# Designing a nanobody against a Dermatophagoides farinae globin-like protein

Target, a globin-like protein from Dermatophagoides farinae: MQMMNNTFEEFNEEELQSLRIQWDKIVHYRHECFGLKLFLRLLDLHPEYLCLFGFTWDEFDYHETARLRAHGINVMYMLNMLFDNLNDMDMIDELICKLIRLHLMRGIQKSWFDDICEPFETVLREFSQKLNIEHPEFIRKAFMFVKNRMQLLYDDNMAQVLLDQSSDISETY

Starting nanobody, numbered sequentially like the target: QVQLQESGGGLVQAGGSLRLSCAASGSDVSDNFVGWYRQAPGKQREFVAISFSSFISYAGSVKGRFTISRDNAKNTVYLQMNSLEPEDTAVYYCNVLSAFDEYWGQGTQVTVSA

Every structure and binding outcome here is a computational prediction, not a measurement.

## The CDR2 serines

Problem 1. Binder S53 hydrogen-bonds to target D44. Is predicted binding impaired by S53A?

Solution. Yes, impaired, and the model cannot place the variant reliably. Alanine lacks the hydroxyl that probably helps anchor CDR2. Only predicted gains carry forward, so the starting nanobody remains the best design so far.

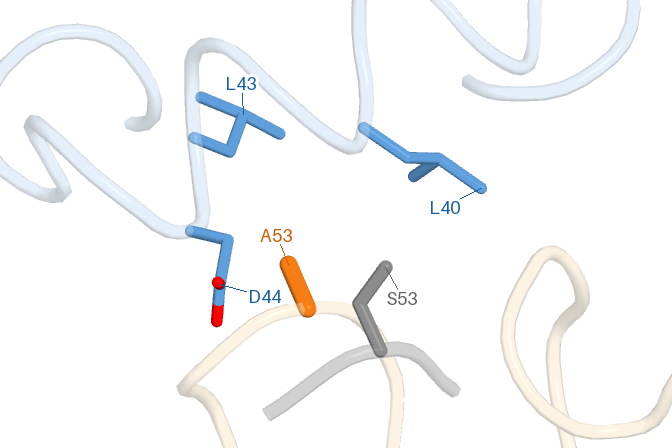
S53A near target L40, L43 and D44, with the old side chain gray, the new one orange and target residues blue. These views use one predicted model apiece and draw its polar contacts as dashes; the text goes by what most predictions agree on, which may be fewer bonds.

Problem 2. Binder S53 and S54 both hydrogen-bond to target D44, S54 also through its backbone. Would S53A+S54R be worth keeping?

Solution. No, predicted binding declines sharply, with no dependable pose. The drop exceeds that of S53A alone, suggesting that bulky arginine fits poorly here despite its charge complementing target D44.

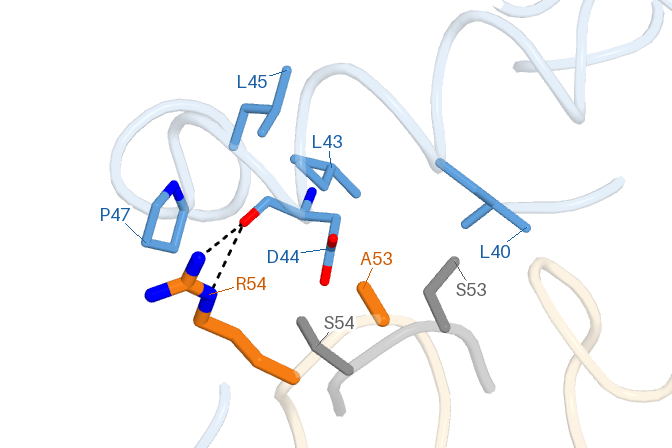
S53A+S54R near target L43, D44 and P47.

## Contacts across the three loops

Problem 3. Binder D31 forms salt bridges with target K37 and K130, F55 rests against target L43 and W57, S57 meets target F60, and the S98 backbone bonds to target R69. Does D31S+F55P+S57H+S98D improve predicted binding?

Solution. No, it is a large regression, and the pose is uncertain. Proline removes an aromatic surface and constrains the backbone, but no single substitution can be blamed.

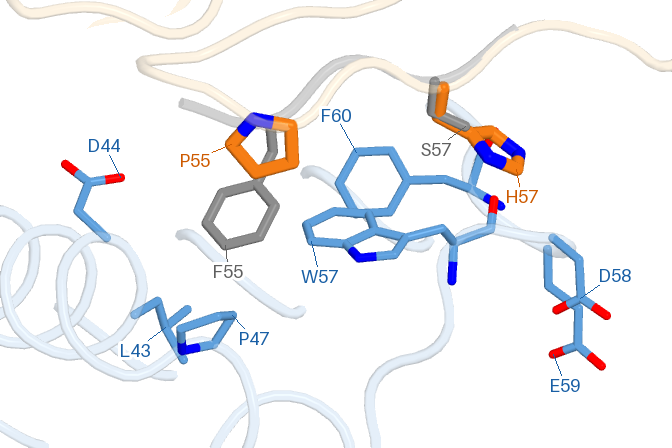
F55P+S57H, overlaid on the earlier pose, near target L43, W57 and F60.

Problem 4. Binder F33 contacts target L36, T65, L68 and R69, while F52 contacts target L40, W57, F60 and L68. Is predicted binding impaired by F33Q+F52L?

Solution. Yes, and no trustworthy pose emerges. A polar amide and a smaller side chain together may cover this largely hydrophobic patch less well.

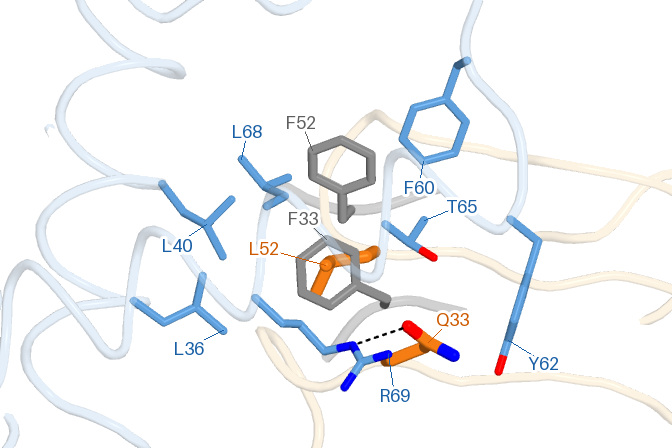
F33Q+F52L near target L36, L40, F60 and L68.

Problem 5. Binder I50 lies against target F60 and T65, and the S98 backbone bonds to target R69. Would I50Y+S98G be worth adopting?

Solution. No, modelled binding falls steeply, leaving the placement unclear. Tyrosine may crowd the interface, or glycine may loosen CDR3.

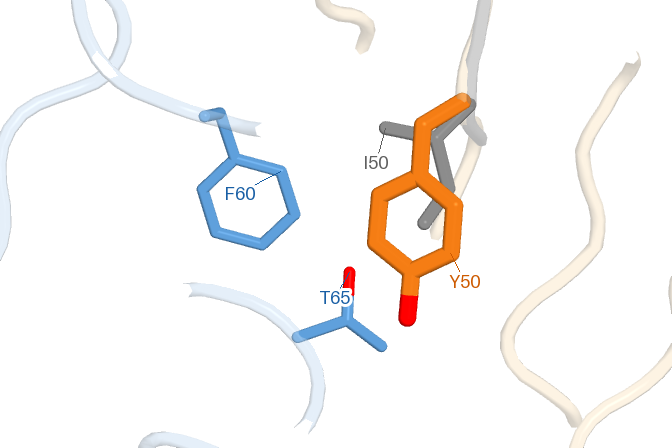
I50Y, overlaid on the earlier pose, near target F60 and T65.

Problem 6. Binder F33 meets target L36, T65, L68 and R69, and A99 sits against target C33 and L36. Does F33Y+A99V represent a predicted improvement?

Solution. No, a large regression, without a reliable pose. Both substitutions add bulk where room may be short, and either could be responsible.

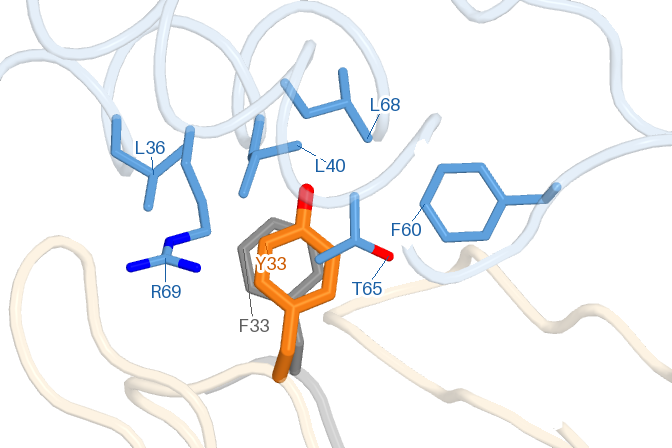
F33Y near target L36, T65, L68 and R69.

Problem 7. Binder F52 touches target L40, W57, F60 and L68, and the S98 backbone bonds to target R69. Is predicted binding impaired by F52L+S98K?

Solution. Yes, and the arrangement is uncertain. This second setback involving F52L hints that the ring matters, although lysine could also be repelled by target R69.

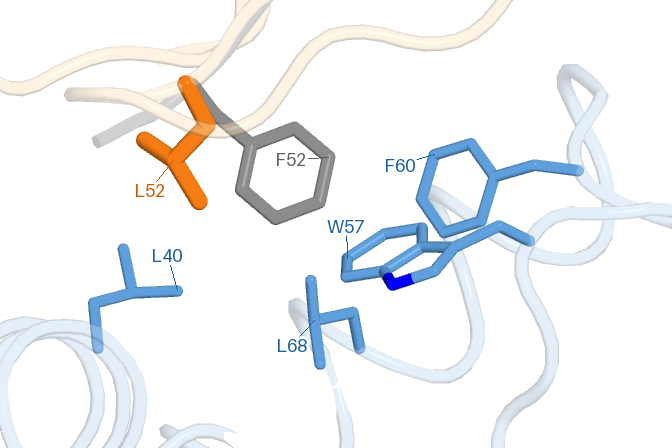
F52L, overlaid on the earlier pose, near target L40, W57, F60 and L68.

Problem 8. Binder S53 bonds to target D44, S57 meets target F60, A99 touches target C33 and L36, and F100 touches target C33 and I73. Would S53W+S57Y+A99M+F100M be worth keeping?

Solution. No, predicted binding declines greatly, and the model finds no convincing fit. Three small residues grow and the S53 hydroxyl disappears, so several causes are plausible.

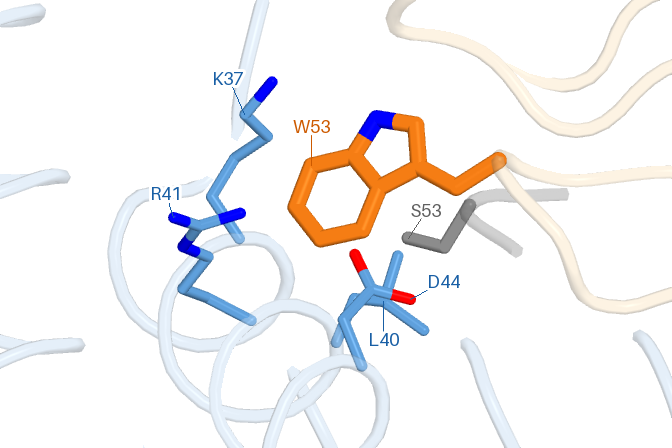
S53W, overlaid on the earlier pose, near target L40, R41 and D44.

Problem 9. Binder D31 pairs with target K37 and K130, F55 contacts target L43 and W57, S98 bonds to target R69, and A99 touches target C33 and L36. Does D31K+F55I+S98E+A99W improve predicted binding?

Solution. No, it regresses badly, with no dependable pose. Lysine facing target lysines and tryptophan in an alanine's space are both suspects, but neither is tested alone.

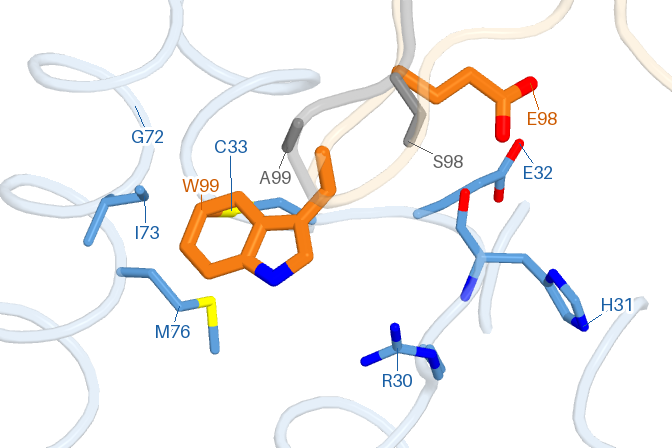
S98E+A99W near target E32, C33 and I73.

## The hydrophobic patches

Problem 10. Binder F33 lies against target L36, T65, L68 and R69. Is predicted binding impaired by F33L?

Solution. Not at all; it is enhanced, making this the best design so far. L33 touches only target T65 and L68. Elsewhere, binder D31 gains a salt bridge to target R41, F52 reaches target L50, and S53 bonds to the target L40 backbone. Binder S54 loses a hydrogen bond to target D44, and L97 leaves target Y62. A smaller, still nonpolar side chain may let the neighboring loops settle better.

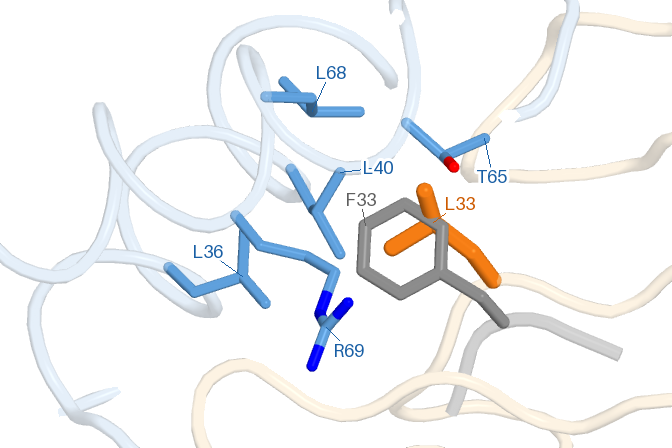
F33L near target L36, T65, L68 and R69.

Problem 11. Binder F52 now contacts target L40, L50, F60 and L68, while E102 touches and hydrogen-bonds to target Y62. Would F52P+E102Q be worth adopting?

Solution. No, predicted binding declines. Q102 keeps the glutamate's contacts, but P52 only grazes target L40. Binder S54 regains its bond to target D44, while D31 and S53 lose their new bonds. The missing ring is the likelier cause, consistent with both F52L rounds.

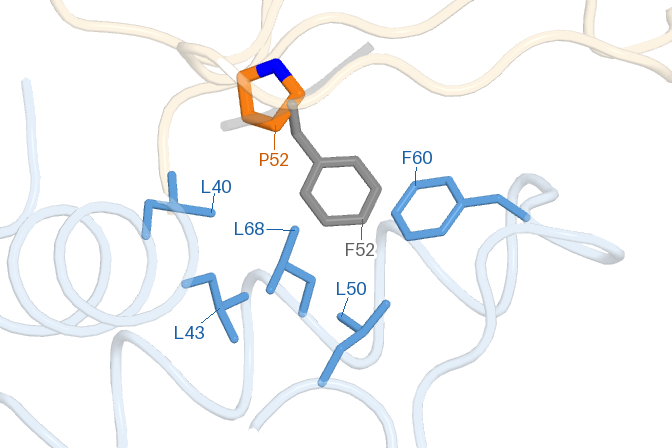
F52P near target L40, L50, F60 and L68.

Problem 12. Binder A99 nestles against target C33, L36 and I73. Does A99V represent a predicted improvement?

Solution. No, a large regression, and the pose becomes unreliable. Just two extra methyl groups suffice, implying a very tight site. That could also explain rounds 6, 8 and 9, which all enlarge A99.

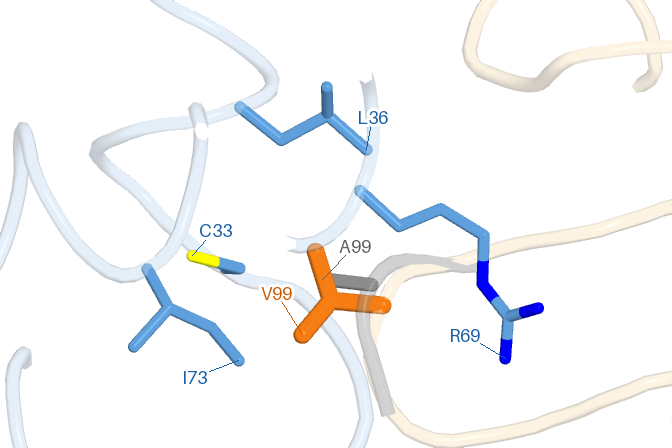
A99V near target C33, L36, R69 and I73.

## The charged rim and its neighbors

Problem 13. Binder D31 forms salt bridges with target K37 and R41 but lies near the like-charged target E32 and E126. The S98 backbone bonds to target R69. Is predicted binding impaired by D31N+S98E?

Solution. No, it is enhanced, and both substitutions carry forward. N31 touches target K37 and R41, bonding to K37 through its backbone. E98 keeps the backbone bond and adds a salt bridge to target K37, which binder N32 now also hydrogen-bonds. Moving the negative charge plausibly relieves repulsion while keeping the lysine paired. S98E also appears in round 9, where its companions may mask any benefit.

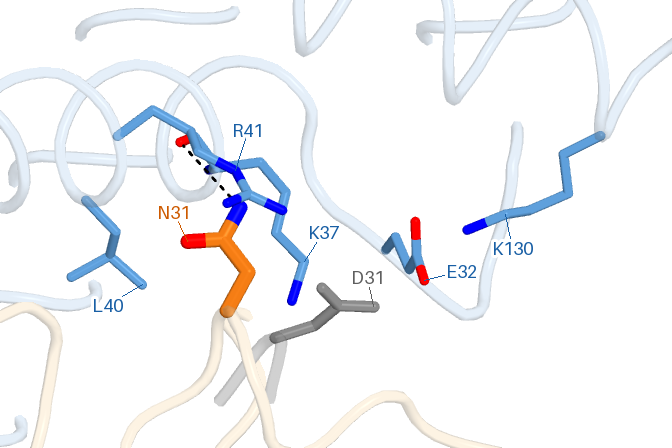
D31N near target E32, K37 and R41.

Problem 14. Binder N32 hydrogen-bonds to target K37, and S54 only brushes target L43, D44 and P47. Would N32D+S54I be worth keeping?

Solution. No, predicted binding drops sharply, with no settled pose. Aspartate may bring back repulsion from target E32, or isoleucine may be too bulky, as arginine seems to be at position 54.

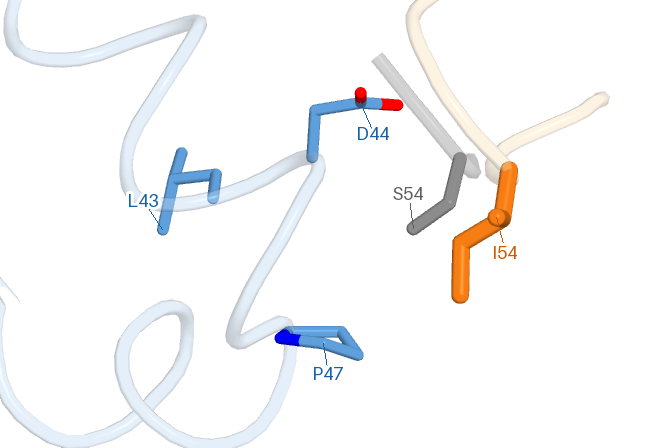
S54I near target L43, D44 and P47.

Problem 15. Binder A99 touches target C33, L36 and I73, and F100 covers target C33, I73 and M76. Does A99I+F100I improve predicted binding?

Solution. No, it is a large regression, and the placement is doubtful. Given A99V, crowding at position 99 could account for it, leaving the effect of F100I unknown.

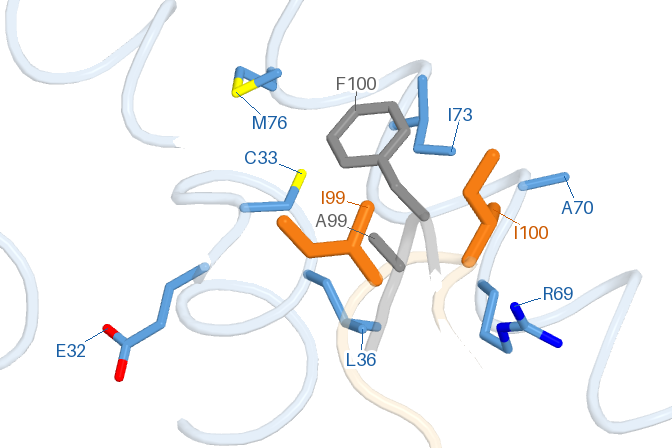
A99I+F100I, overlaid on the earlier pose, near target C33, L36, I73 and M76.

Problem 16. Binder N32 bonds to target K37, S57 touches target W57, F100 covers target C33, I73 and M76, and D101 skims target R30 and R69. Is predicted binding impaired by N32F+S57A+F100Y+D101M?

Solution. Not at all; it is enhanced, giving a new best design so far. F32 meets target E32, and Y100 trades target M76 for R30, while A57 and M101 keep their predecessors' contacts. Binder F47 gains contact with target F60, and the S54 backbone bonds to target D44, though S53 and E102 lose some packing. Broader coverage of the rim may help, but the credit cannot be divided.

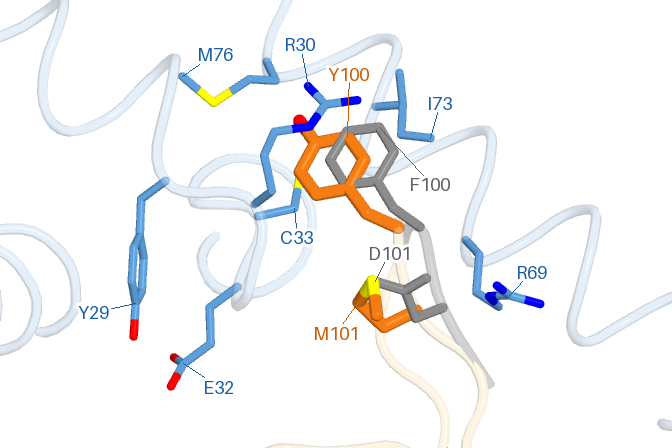
F100Y+D101M near target R30, C33, R69 and I73.

## Around target W57

Problem 17. Binder F55 contacts target L43, P47, L50 and W57. Binder A99 touches target C33, L36 and I73, and its backbone bonds to target R69. Binder I56 and Y103 graze target W57 and H31, respectively. Would F55Q+I56Y+A99K+Y103F be worth adopting?

Solution. No, predicted binding declines steeply, without a credible pose. Enlarging A99 may be enough, and glutamine probably suits the hydrophobic patch poorly.

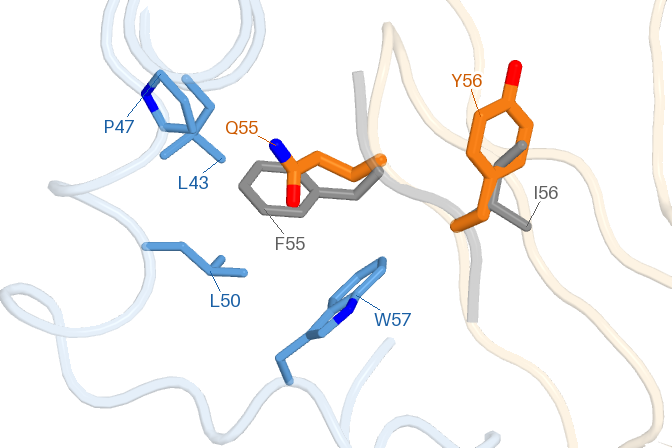
F55Q+I56Y, overlaid on the earlier pose, near target L43, P47, L50 and W57.

Problem 18. Binder I56 lightly touches target W57, and A57 rests against it. Does I56W+A57I represent a predicted improvement?

Solution. Yes, an improvement, and both substitutions are kept. I57 spans target W57 and F60, whereas W56 makes no lasting target contact, and binder F32 leaves target E32. Isoleucine's extra nonpolar surface is the likelier source of the gain, though it is not tested alone.

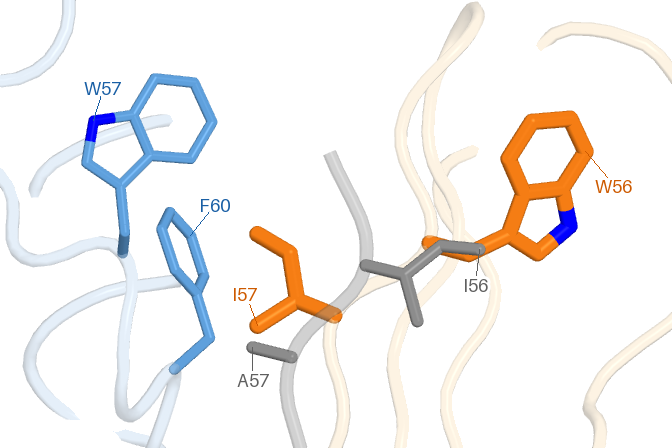
I56W+A57I near target W57 and F60.

## What this target wants from a binder

The best design overall carries D31N+N32F+F33L+I56W+S57I+S98E+F100Y+D101M. It is predicted to bind far better than the starting nanobody, with a confidently modelled interface.

Its sequence: QVQLQESGGGLVQAGGSLRLSCAASGSDVSNFLVGWYRQAPGKQREFVAISFSSFWIYAGSVKGRFTISRDNAKNTVYLQMNSLEPEDTAVYYCNVLEAYMEYWGQGTQVTVSA

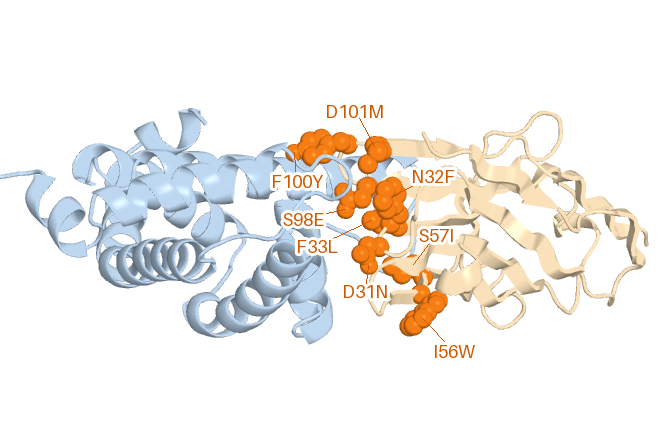
The final complex, with the target pale blue, the binder pale orange and side chains that differ from the start as orange spheres.

The predictions favor a hydrophobic center. Binder F52 and F55 cover target L40, L43, P47, W57, F60 and L68, supported by binder F47, I50 and I57. Leucine does better than phenylalanine at binder position 33. In CDR3, they favor alanine at 99, against target C33, L36 and I73, beside an aromatic residue at 100.

At the polar edges, they favor serines at binder positions 53 and 54 by target D44, and neutral N31 together with acidic E98 by target K37. Target R69 is held by CDR3 backbone bonds and a salt bridge from binder E102.

The clearest things to avoid, by these predictions, are enlarging binder A99 and removing the S53 hydroxyl. Bulk at 54 and loss of the rings at 52 or 55 also look unfavorable, although that evidence comes only from combined substitutions.